The target was a bacterial cupin domain-containing protein, with this sequence: MRFVHHPAATVTGPLQPKGQRPGADSGDPQISSVAFDAPDDVRVGVWQCEPGGWPVRNRPDTETCYILSGRATITDAATGDRYEVVAGDVIVQPKGWSGRWDVTETVRKVYSIGVPAADG

The starting design was a 72-residue minibinder: NASLSAAEKARFRARIEELAAQLEELKARGELGSPEGNRLAKEVLAITERVEGASPELEEMLLDIYRRFIYP

Modelled complex:
């Protein structure tokens, strides 16, 4: 594996439209994103989502992300706790987590998702 | 306790396999973000709720769909 570098313009600049966030049940949250080249045990990229909401059930992986801009409410299904997420925050959605996102101001984030290694 | 009968598990397994094939087709056409893609994703989520805690096999199949089609 080699070191990879993605300049600031790819983080803060235009993204590819991807349509509605799958599973949306509130609003019309439109996704834009770019996936970065990365080692095969992580997925890394930039993601943006317009206001709207969706449930998250039993995440298959752990996502760590840094919020560049926007605002969302994240609700934990197990506890009912609600978290207001804003620019500057780091959040971790662990494997197995259930909850929901409700985006109230367009969110842009840099994400890193751990992917289970394939058997050798 | 969310137990499922063997017949219920077989019906869910078949439907989950069908949903995976449909989502794969949409992904190949760049249409996961379409109204049809959202409808299929909502069905995946509804099935997830029905099988939660009741079948490790079905849950693993649904996690694969999430990995392939619903998360970036």
């Amino acid at each position: 594996m080699r070191f990879v570098h993605h300049p600031a313009a790819t983080v803060t600049g235009p993204l590819q439209p991807k349509g509605q966030r799958p599973g949306a049940d509130s609003g019309d949250p439109q996704i834009s994103s770019v996936a970065f080249d990365a080692p095969d045990d992580v997925r890394v990229g930039v993601w943006q989502c317009e206001p709207g909401g969706w449930p998250v059930r039993n995440r298959p992986d752990t996502e760590t992300c840094y919020i560049l801009s926007g605002r969302a409410t994240i609700t934990d299904a197990a506890t009912g706790d609600r978290y207001e997420v804003v620019a500057g925050d780091v959040i971790v959605q662990p494997k197995g987590w259930s909850g929901r996102w409700d985006v109230t101001e367009t969110v842009r984030k840099v994400y890193s998702i751990g992917v289970p290694a394939a058997d050798g | 306790n969310a137990s499922l009968s063997a017949a219920e598990k077989a019906r869910f397994r078949a439907r989950i396999e069908e949903l995976a094939a449909q989502l794969e087709e949409l992904k190949a056409r760049g249409e996961l973000g379409s109204p049809e893609g959202n409808r299929l994703a909502k069905e995946v989520l509804a099935i997830t709720e029905r099988v939660e805690g009741a079948s490790p096999e079905l849950e693993e199949m649904l996690l694969d769909i999430y990995r392939r089609f619903i998360y970036p």

The site spanned the target's stretch from K18 to D25, a second stretch from P55 to D61, and nearby strand residues including R43, W47, Y111 and I113. At the start, the binder's G33 and second helix lay along the first stretch and reached to the target's R57, while its third helix and tail gathered around the target's P60. Every structure and every change in binding described here was predicted, and none was measured.

Trial 1 combined S34->T, F69->Y and P72->V, and the model found the result more likely to bind than the start. T34, in a loop, now brushed the target's Q20. Y69, on the third helix, grazed the target's P22 just as phenylalanine had. The terminal residue traded faint contacts with the target's R43, W47, Y111 and I113 for one with its E63. Such light touches did not explain the gain, but this design became the current lead.

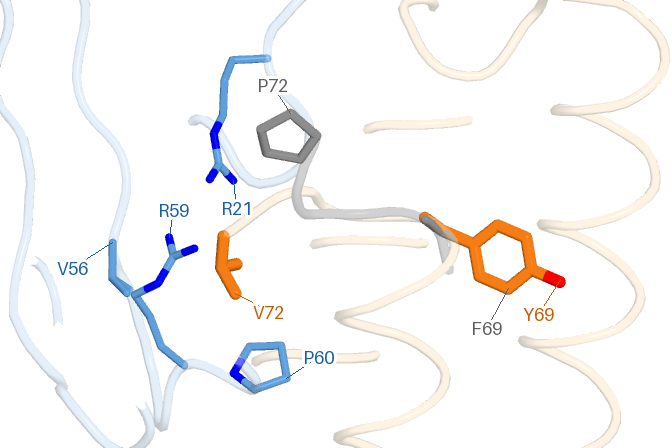
P72->V and F69->Y near the target's R21, V56, R59 and P60, with the old binder laid onto the new pose, old side chains in gray, new ones in orange and target residues in blue. Only one of the repeated predictions is pictured each time, with dashes for its possible hydrogen bonds; the text follows the consensus of the predictions, so the two can differ.

Trial 2 made a single replacement on the second helix, L45->V, and by the model the binder became far less likely to bind. Leucine had rested against the target's R57; with valine, the binder could not be placed reliably. Valine is shorter and less comfortable in a helix, and either property may have mattered.

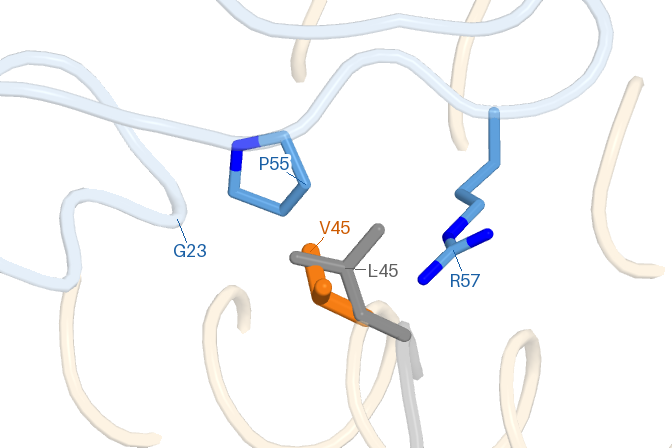
L45->V beside the target's G23, P55 and R57.

In trial 3, G33->Q came with I70->D, and predicted binding became far less likely. The loop residue G33 had made a backbone-to-backbone hydrogen bond with the target's Q20, while I70, on the third helix, had skimmed its R21 and P22. No trustworthy pose emerged. A side chain at 33 might have crowded that close approach, or a charge at 70 might have been unwelcome beside proline.

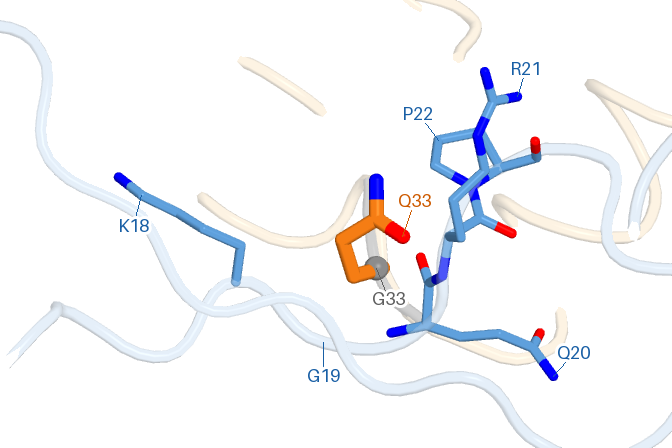
G33->Q, laid onto the earlier pose, by the target's K18 through P22.

Trial 4 tested Y66->D on the third helix, and the model rated it far more likely to bind. Aspartate lay against the target's P60, as tyrosine had. Elsewhere, the binder's R67 gained contact with the target's D61, and its K42 lost contact with D25. Perhaps a smaller polar residue let the helix settle better, with the negative charge also suiting the arginines nearby. This became the current lead.

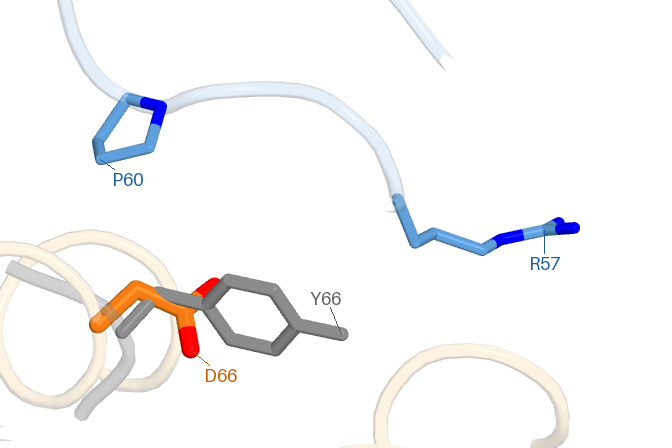
Y66->D with the target's R57 and P60.

Trial 5 paired G33->E with N38->Q, leaving a design far less likely to bind, by the model. N38, on the second helix, had hydrogen-bonded to the target's Q20 and to the backbone of G23 and A24, next to the backbone bond made by G33. The variant had no dependable placement. Glutamine keeps the amide but holds it farther out, which could have spoiled that geometry, though the loss of glycine could equally have been responsible.

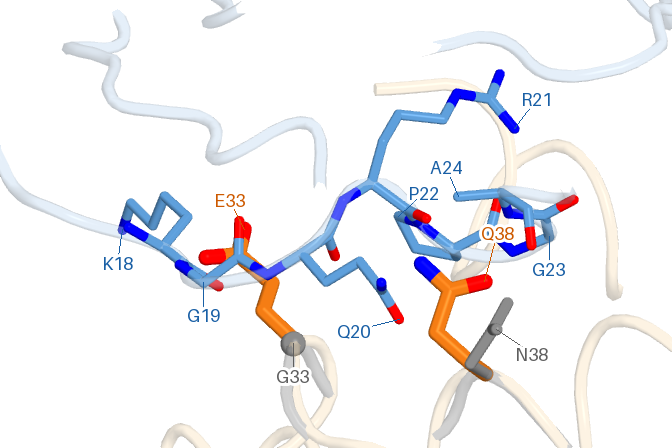
N38->Q and G33->E, laid onto the earlier pose, along the target's K18 through A24.

Trial 6 brought in L45->W and D66->L, and the modelled chance of binding fell steeply. L45 had been nestled against the target's P55 and R57, and D66 against its P60. The model could not settle on a complex. Tryptophan may have been too bulky, and leucine removed a polar group, but the two effects could not be separated.

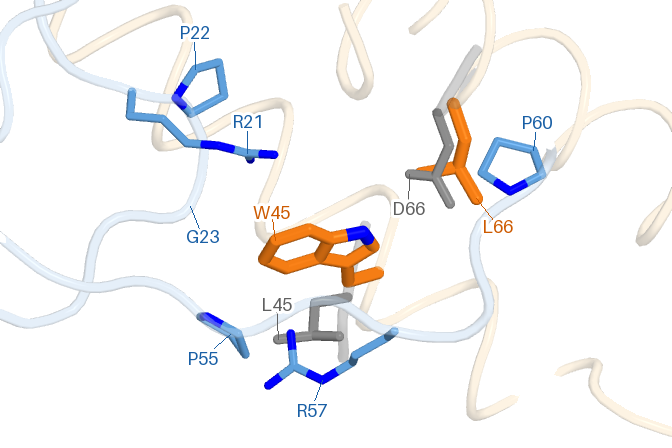
L45->W and D66->L among the target's R21, P22, G23, P55, R57 and P60.

Trial 7 tried L45->I alone, which the model judged less likely to bind. Isoleucine kept the contact with the target's P55 but lost the one with R57. It has the volume of leucine but branches closer to the backbone, so in this setting its shape seemed to serve the arginine less well.

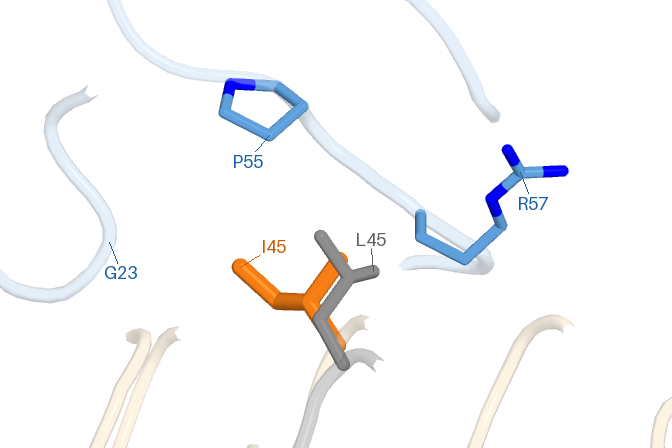
L45->I next to the target's G23, P55 and R57.

Trial 8 joined L45->I to Y69->F, and this design was also less likely to bind than the current lead, by the model. Again I45 met the target's P55 without R57, and either ring at 69 only grazed P22. Removing the hydroxyl did not make up for the isoleucine, so the lead stood.

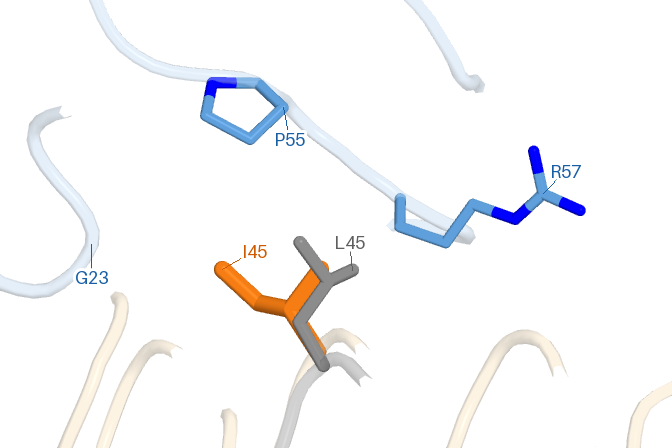
L45->I facing the target's G23, P55 and R57.

With N38->G and E49->Q, trial 9 came out far less likely to bind in the prediction. Glycine removed the amide that had bonded to the target's Q20, G23 and A24, and it also tends to loosen a helix. Glutamine neutralized a second-helix residue that had lain against the target's positively charged R57. Either could have cost the binder its pose, which was now uncertain.

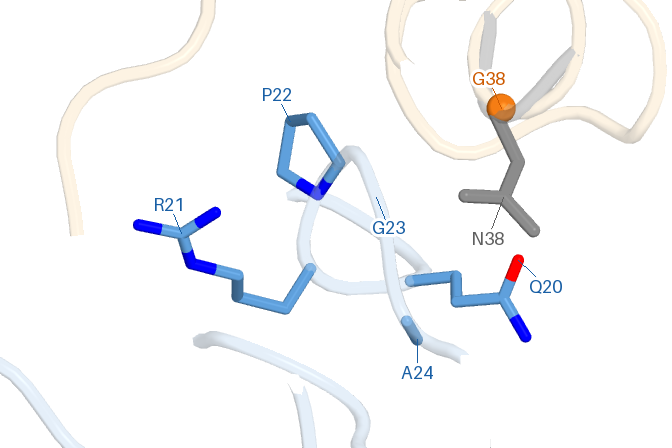
N38->G, laid onto the earlier pose, opposite the target's Q20 through A24.

Trial 10 combined L45->I, E52->Q and L63->A, and the model considered it more likely to bind. This time I45 touched both P55 and R57 of the target. The loop residue at 52 gave up a salt bridge with R57 and leaned on N58, while A63, on the third helix, still met P60. The binder's K42 regained the target's D25, and its V72 lost contacts it had by then made with W47 and Y111.

Because isoleucine alone had been unfavorable, the benefit presumably came from one or both of its companions, or from how they fitted together. All three were carried into the new lead.

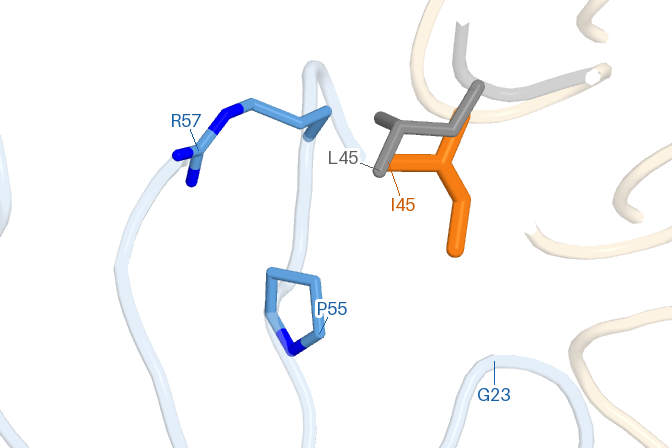
L45->I amid the target's G23, P55 and R57.

Trial 11 introduced N38->Y, Y69->E and Y71->F, and binding became far less likely, by the model. N38 had held its hydrogen bonds to the target's Q20, G23 and A24, and Y69 had only brushed P22. In the tail, Y71 had lain across the target's V56, R59 and P60, with its backbone bonded to R43. No credible pose remained. A large ring in place of the small amide was a plausible cause, although the new charge and the missing hydroxyl could have contributed.

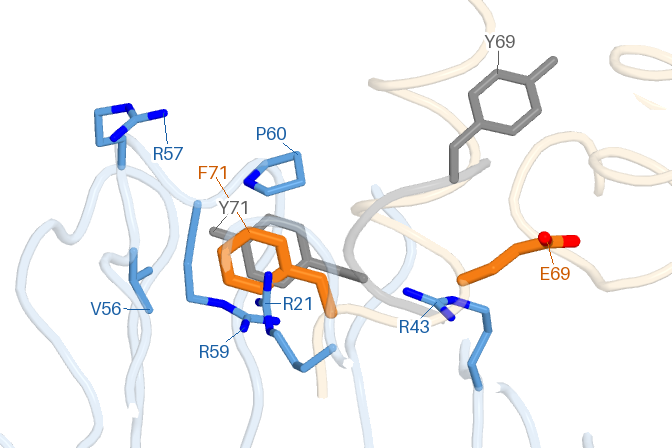
Y71->F and Y69->E near the target's R21, R43, V56, R57, R59 and P60.

For trial 12 the replacements were K42->Y, E49->I and E59->Q, and the model made the variant far less likely to bind. K42, on the second helix, had lain along the target's G23 and D25 and hydrogen-bonded to the backbone of A24. E49 had formed a salt bridge with R57, whereas the binder's E59 had scarcely reached N58. The complex could not be modelled with confidence, perhaps because two charges that complemented the target disappeared together.

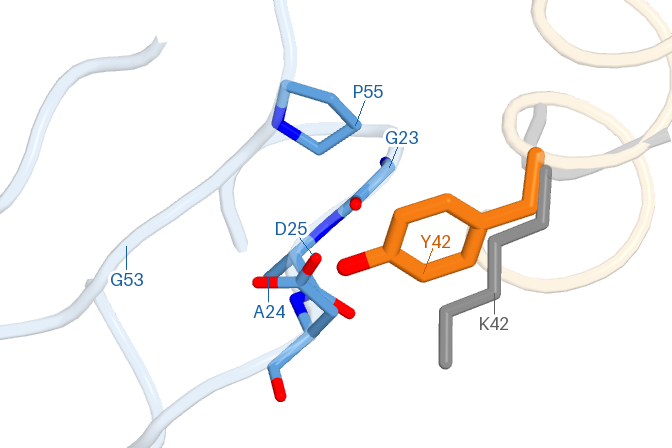
K42->Y, laid onto the earlier pose, with the target's G23, A24, D25, G53 and P55.

Trial 13 made T48->Q and Y71->V, and the predicted likelihood of binding dropped sharply. The binder adopted a different pose. T48, on the second helix, had sat against the target's R57, but glutamine only glanced off K18. V71 kept P60 while losing V56, R59 and the backbone bond to R43. Valine probably could not span the surface that the ring had covered, though either replacement might have driven the shift.

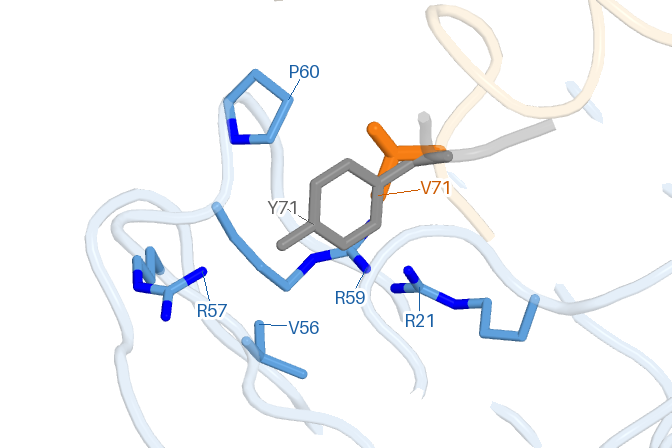
Y71->V by the target's R21, V56, R57, R59 and P60.

Trial 14, with E17->Q and D66->N, was more likely to bind, by the model. Position 17, on the first helix, had no lasting target contact either way, and N66 stayed against the target's P60. The binder's R67 was no longer close to the like-charged K95 of the target, but I45 lost touch with P55 and I70 with P22. These shifts gave no clear explanation, although a negative charge at 66 was evidently dispensable. Both replacements entered the current lead.

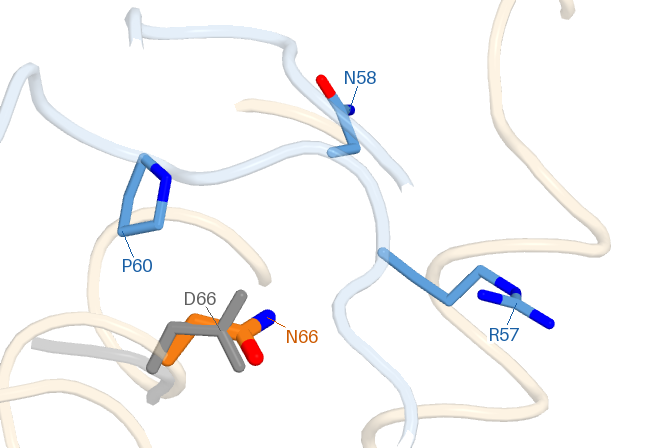
D66->N alongside the target's R57, N58 and P60.

Trial 15 tested I70->E by itself, and the model saw it as far less likely to bind. I70 had hydrogen-bonded through its backbone to the target's R21, and the variant yielded no reliable pose. Glutamate could in principle make the same bond, so the side chain was the probable problem. Together with the earlier aspartate, this suggested that an acid fitted poorly here, despite the neighboring arginine.

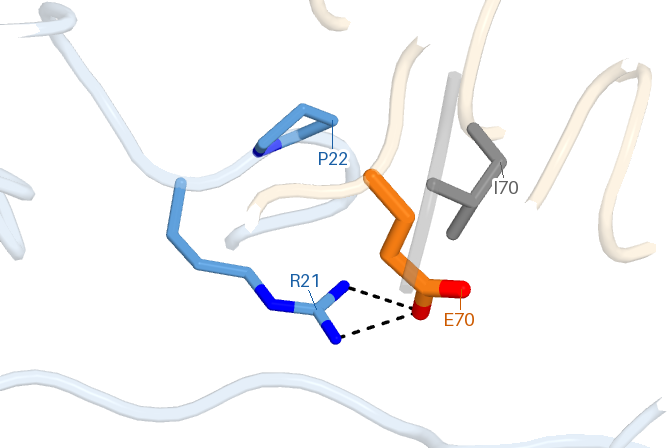
I70->E close to the target's R21 and P22.

In trial 16, P56->R and V72->P gave a design that the model found more likely to bind. Position 56, on the binder's third helix, made no steady target contact before or after. V72 had been lying against the target's W47 and Y111 again; the restored proline kept both, added I113 and made a backbone hydrogen bond to R43. A rigid ring plausibly suited this aromatic patch, though the replacement at 56 may also have helped. This design took over as the current lead.

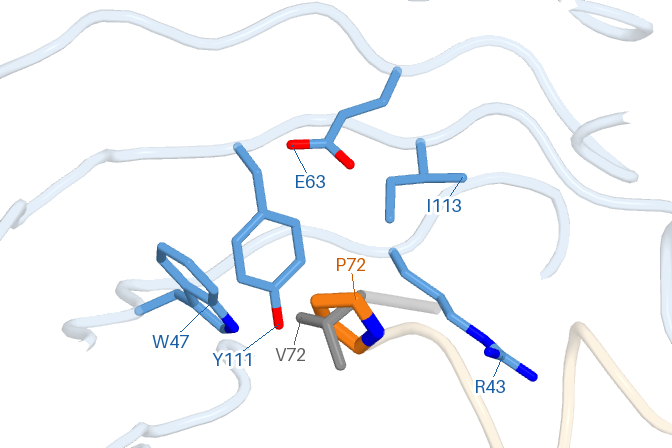
V72->P with the target's R43, W47, E63, Y111 and I113.

Trial 17 combined N38->I and E49->Y, which made modelled binding far less likely. I38 still touched the target's Q20, but the hydrogen bonds to Q20, G23 and A24 were gone, as was the backbone bond from the binder's G33. Y49 lay against R57 without a salt bridge. Both side chains kept some contact, which apparently could not stand in for the polar pairing.

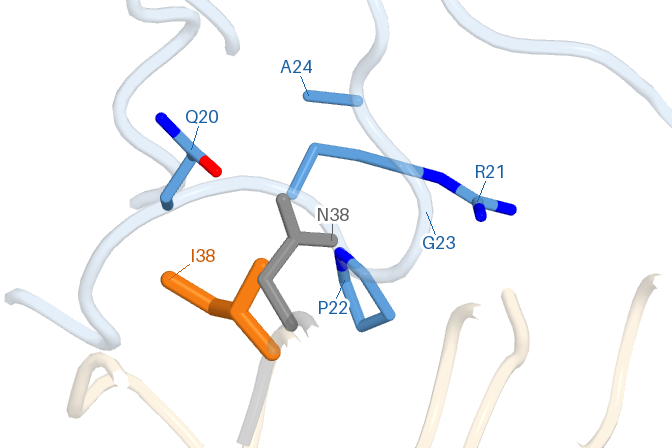
N38->I across from the target's Q20 through A24.

Trial 18 made only N38->E, and the design was far less likely to bind, by the model. The asparagine's bonds to the target's Q20, G23 and A24 gave way to a complex that could not be placed with any assurance. Glutamate is longer and cannot donate hydrogen bonds from its side chain. Every variant at this position fitted the inference that both the reach and the amide of asparagine mattered.

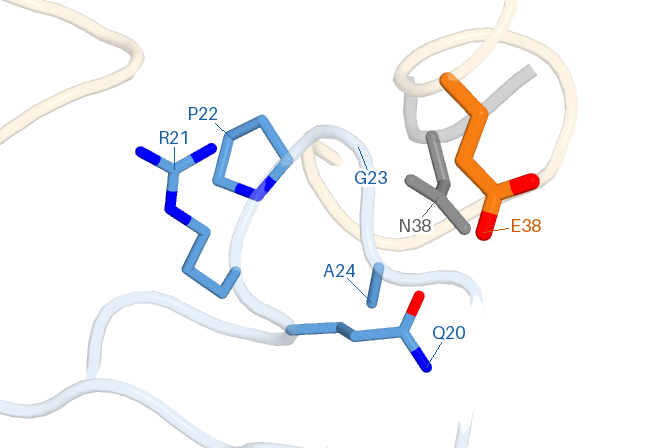
N38->E beside the target's Q20 through A24.

The best design overall came from trial 16. The model placed it confidently and rated it far more likely to bind than the start. It carried E17->Q, S34->T, L45->I, E52->Q, P56->R, L63->A, Y66->N and F69->Y.

Its sequence was: NASLSAAEKARFRARIQELAAQLEELKARGELGTPEGNRLAKEVIAITERVQGASRELEEMLADINRRYIYP

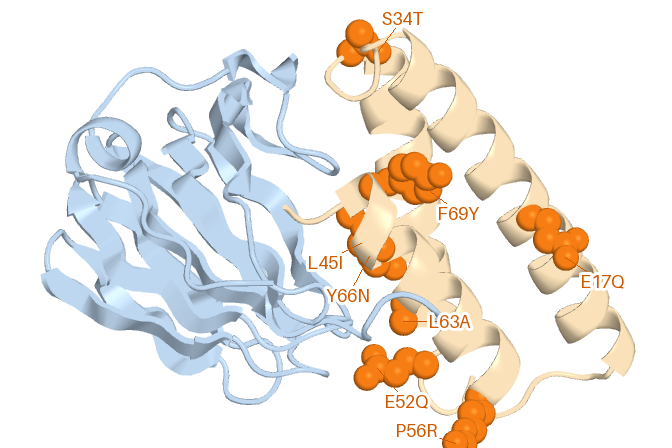
The final complex, with the target in pale blue, the binder in pale orange and side chains that differ from the start as orange spheres.

So what did this target want? Along its Q20 to D25 stretch, the predictions favored asparagine at binder position 38, supported by glycine at 33 and lysine at 42. Around its R57, they favored glutamate at 49, threonine at 48 and a medium aliphatic residue at 45, with isoleucine succeeding only alongside other replacements. Against its P60, they favored a small polar residue at 66, alanine at 63 and tyrosine at 71, with the binder's R67 pairing with the target's D61. Isoleucine suited 70, and proline at 72 covered the target's W47, Y111 and I113.

The things to avoid, by the model, were replacing N38, putting an acid at 70, shrinking 45 to valine and keeping a bulky tyrosine at 66. The preferences at 33, 42, 48, 49, 63, 71 and 72 were less certain, because those positions only ever changed together with others.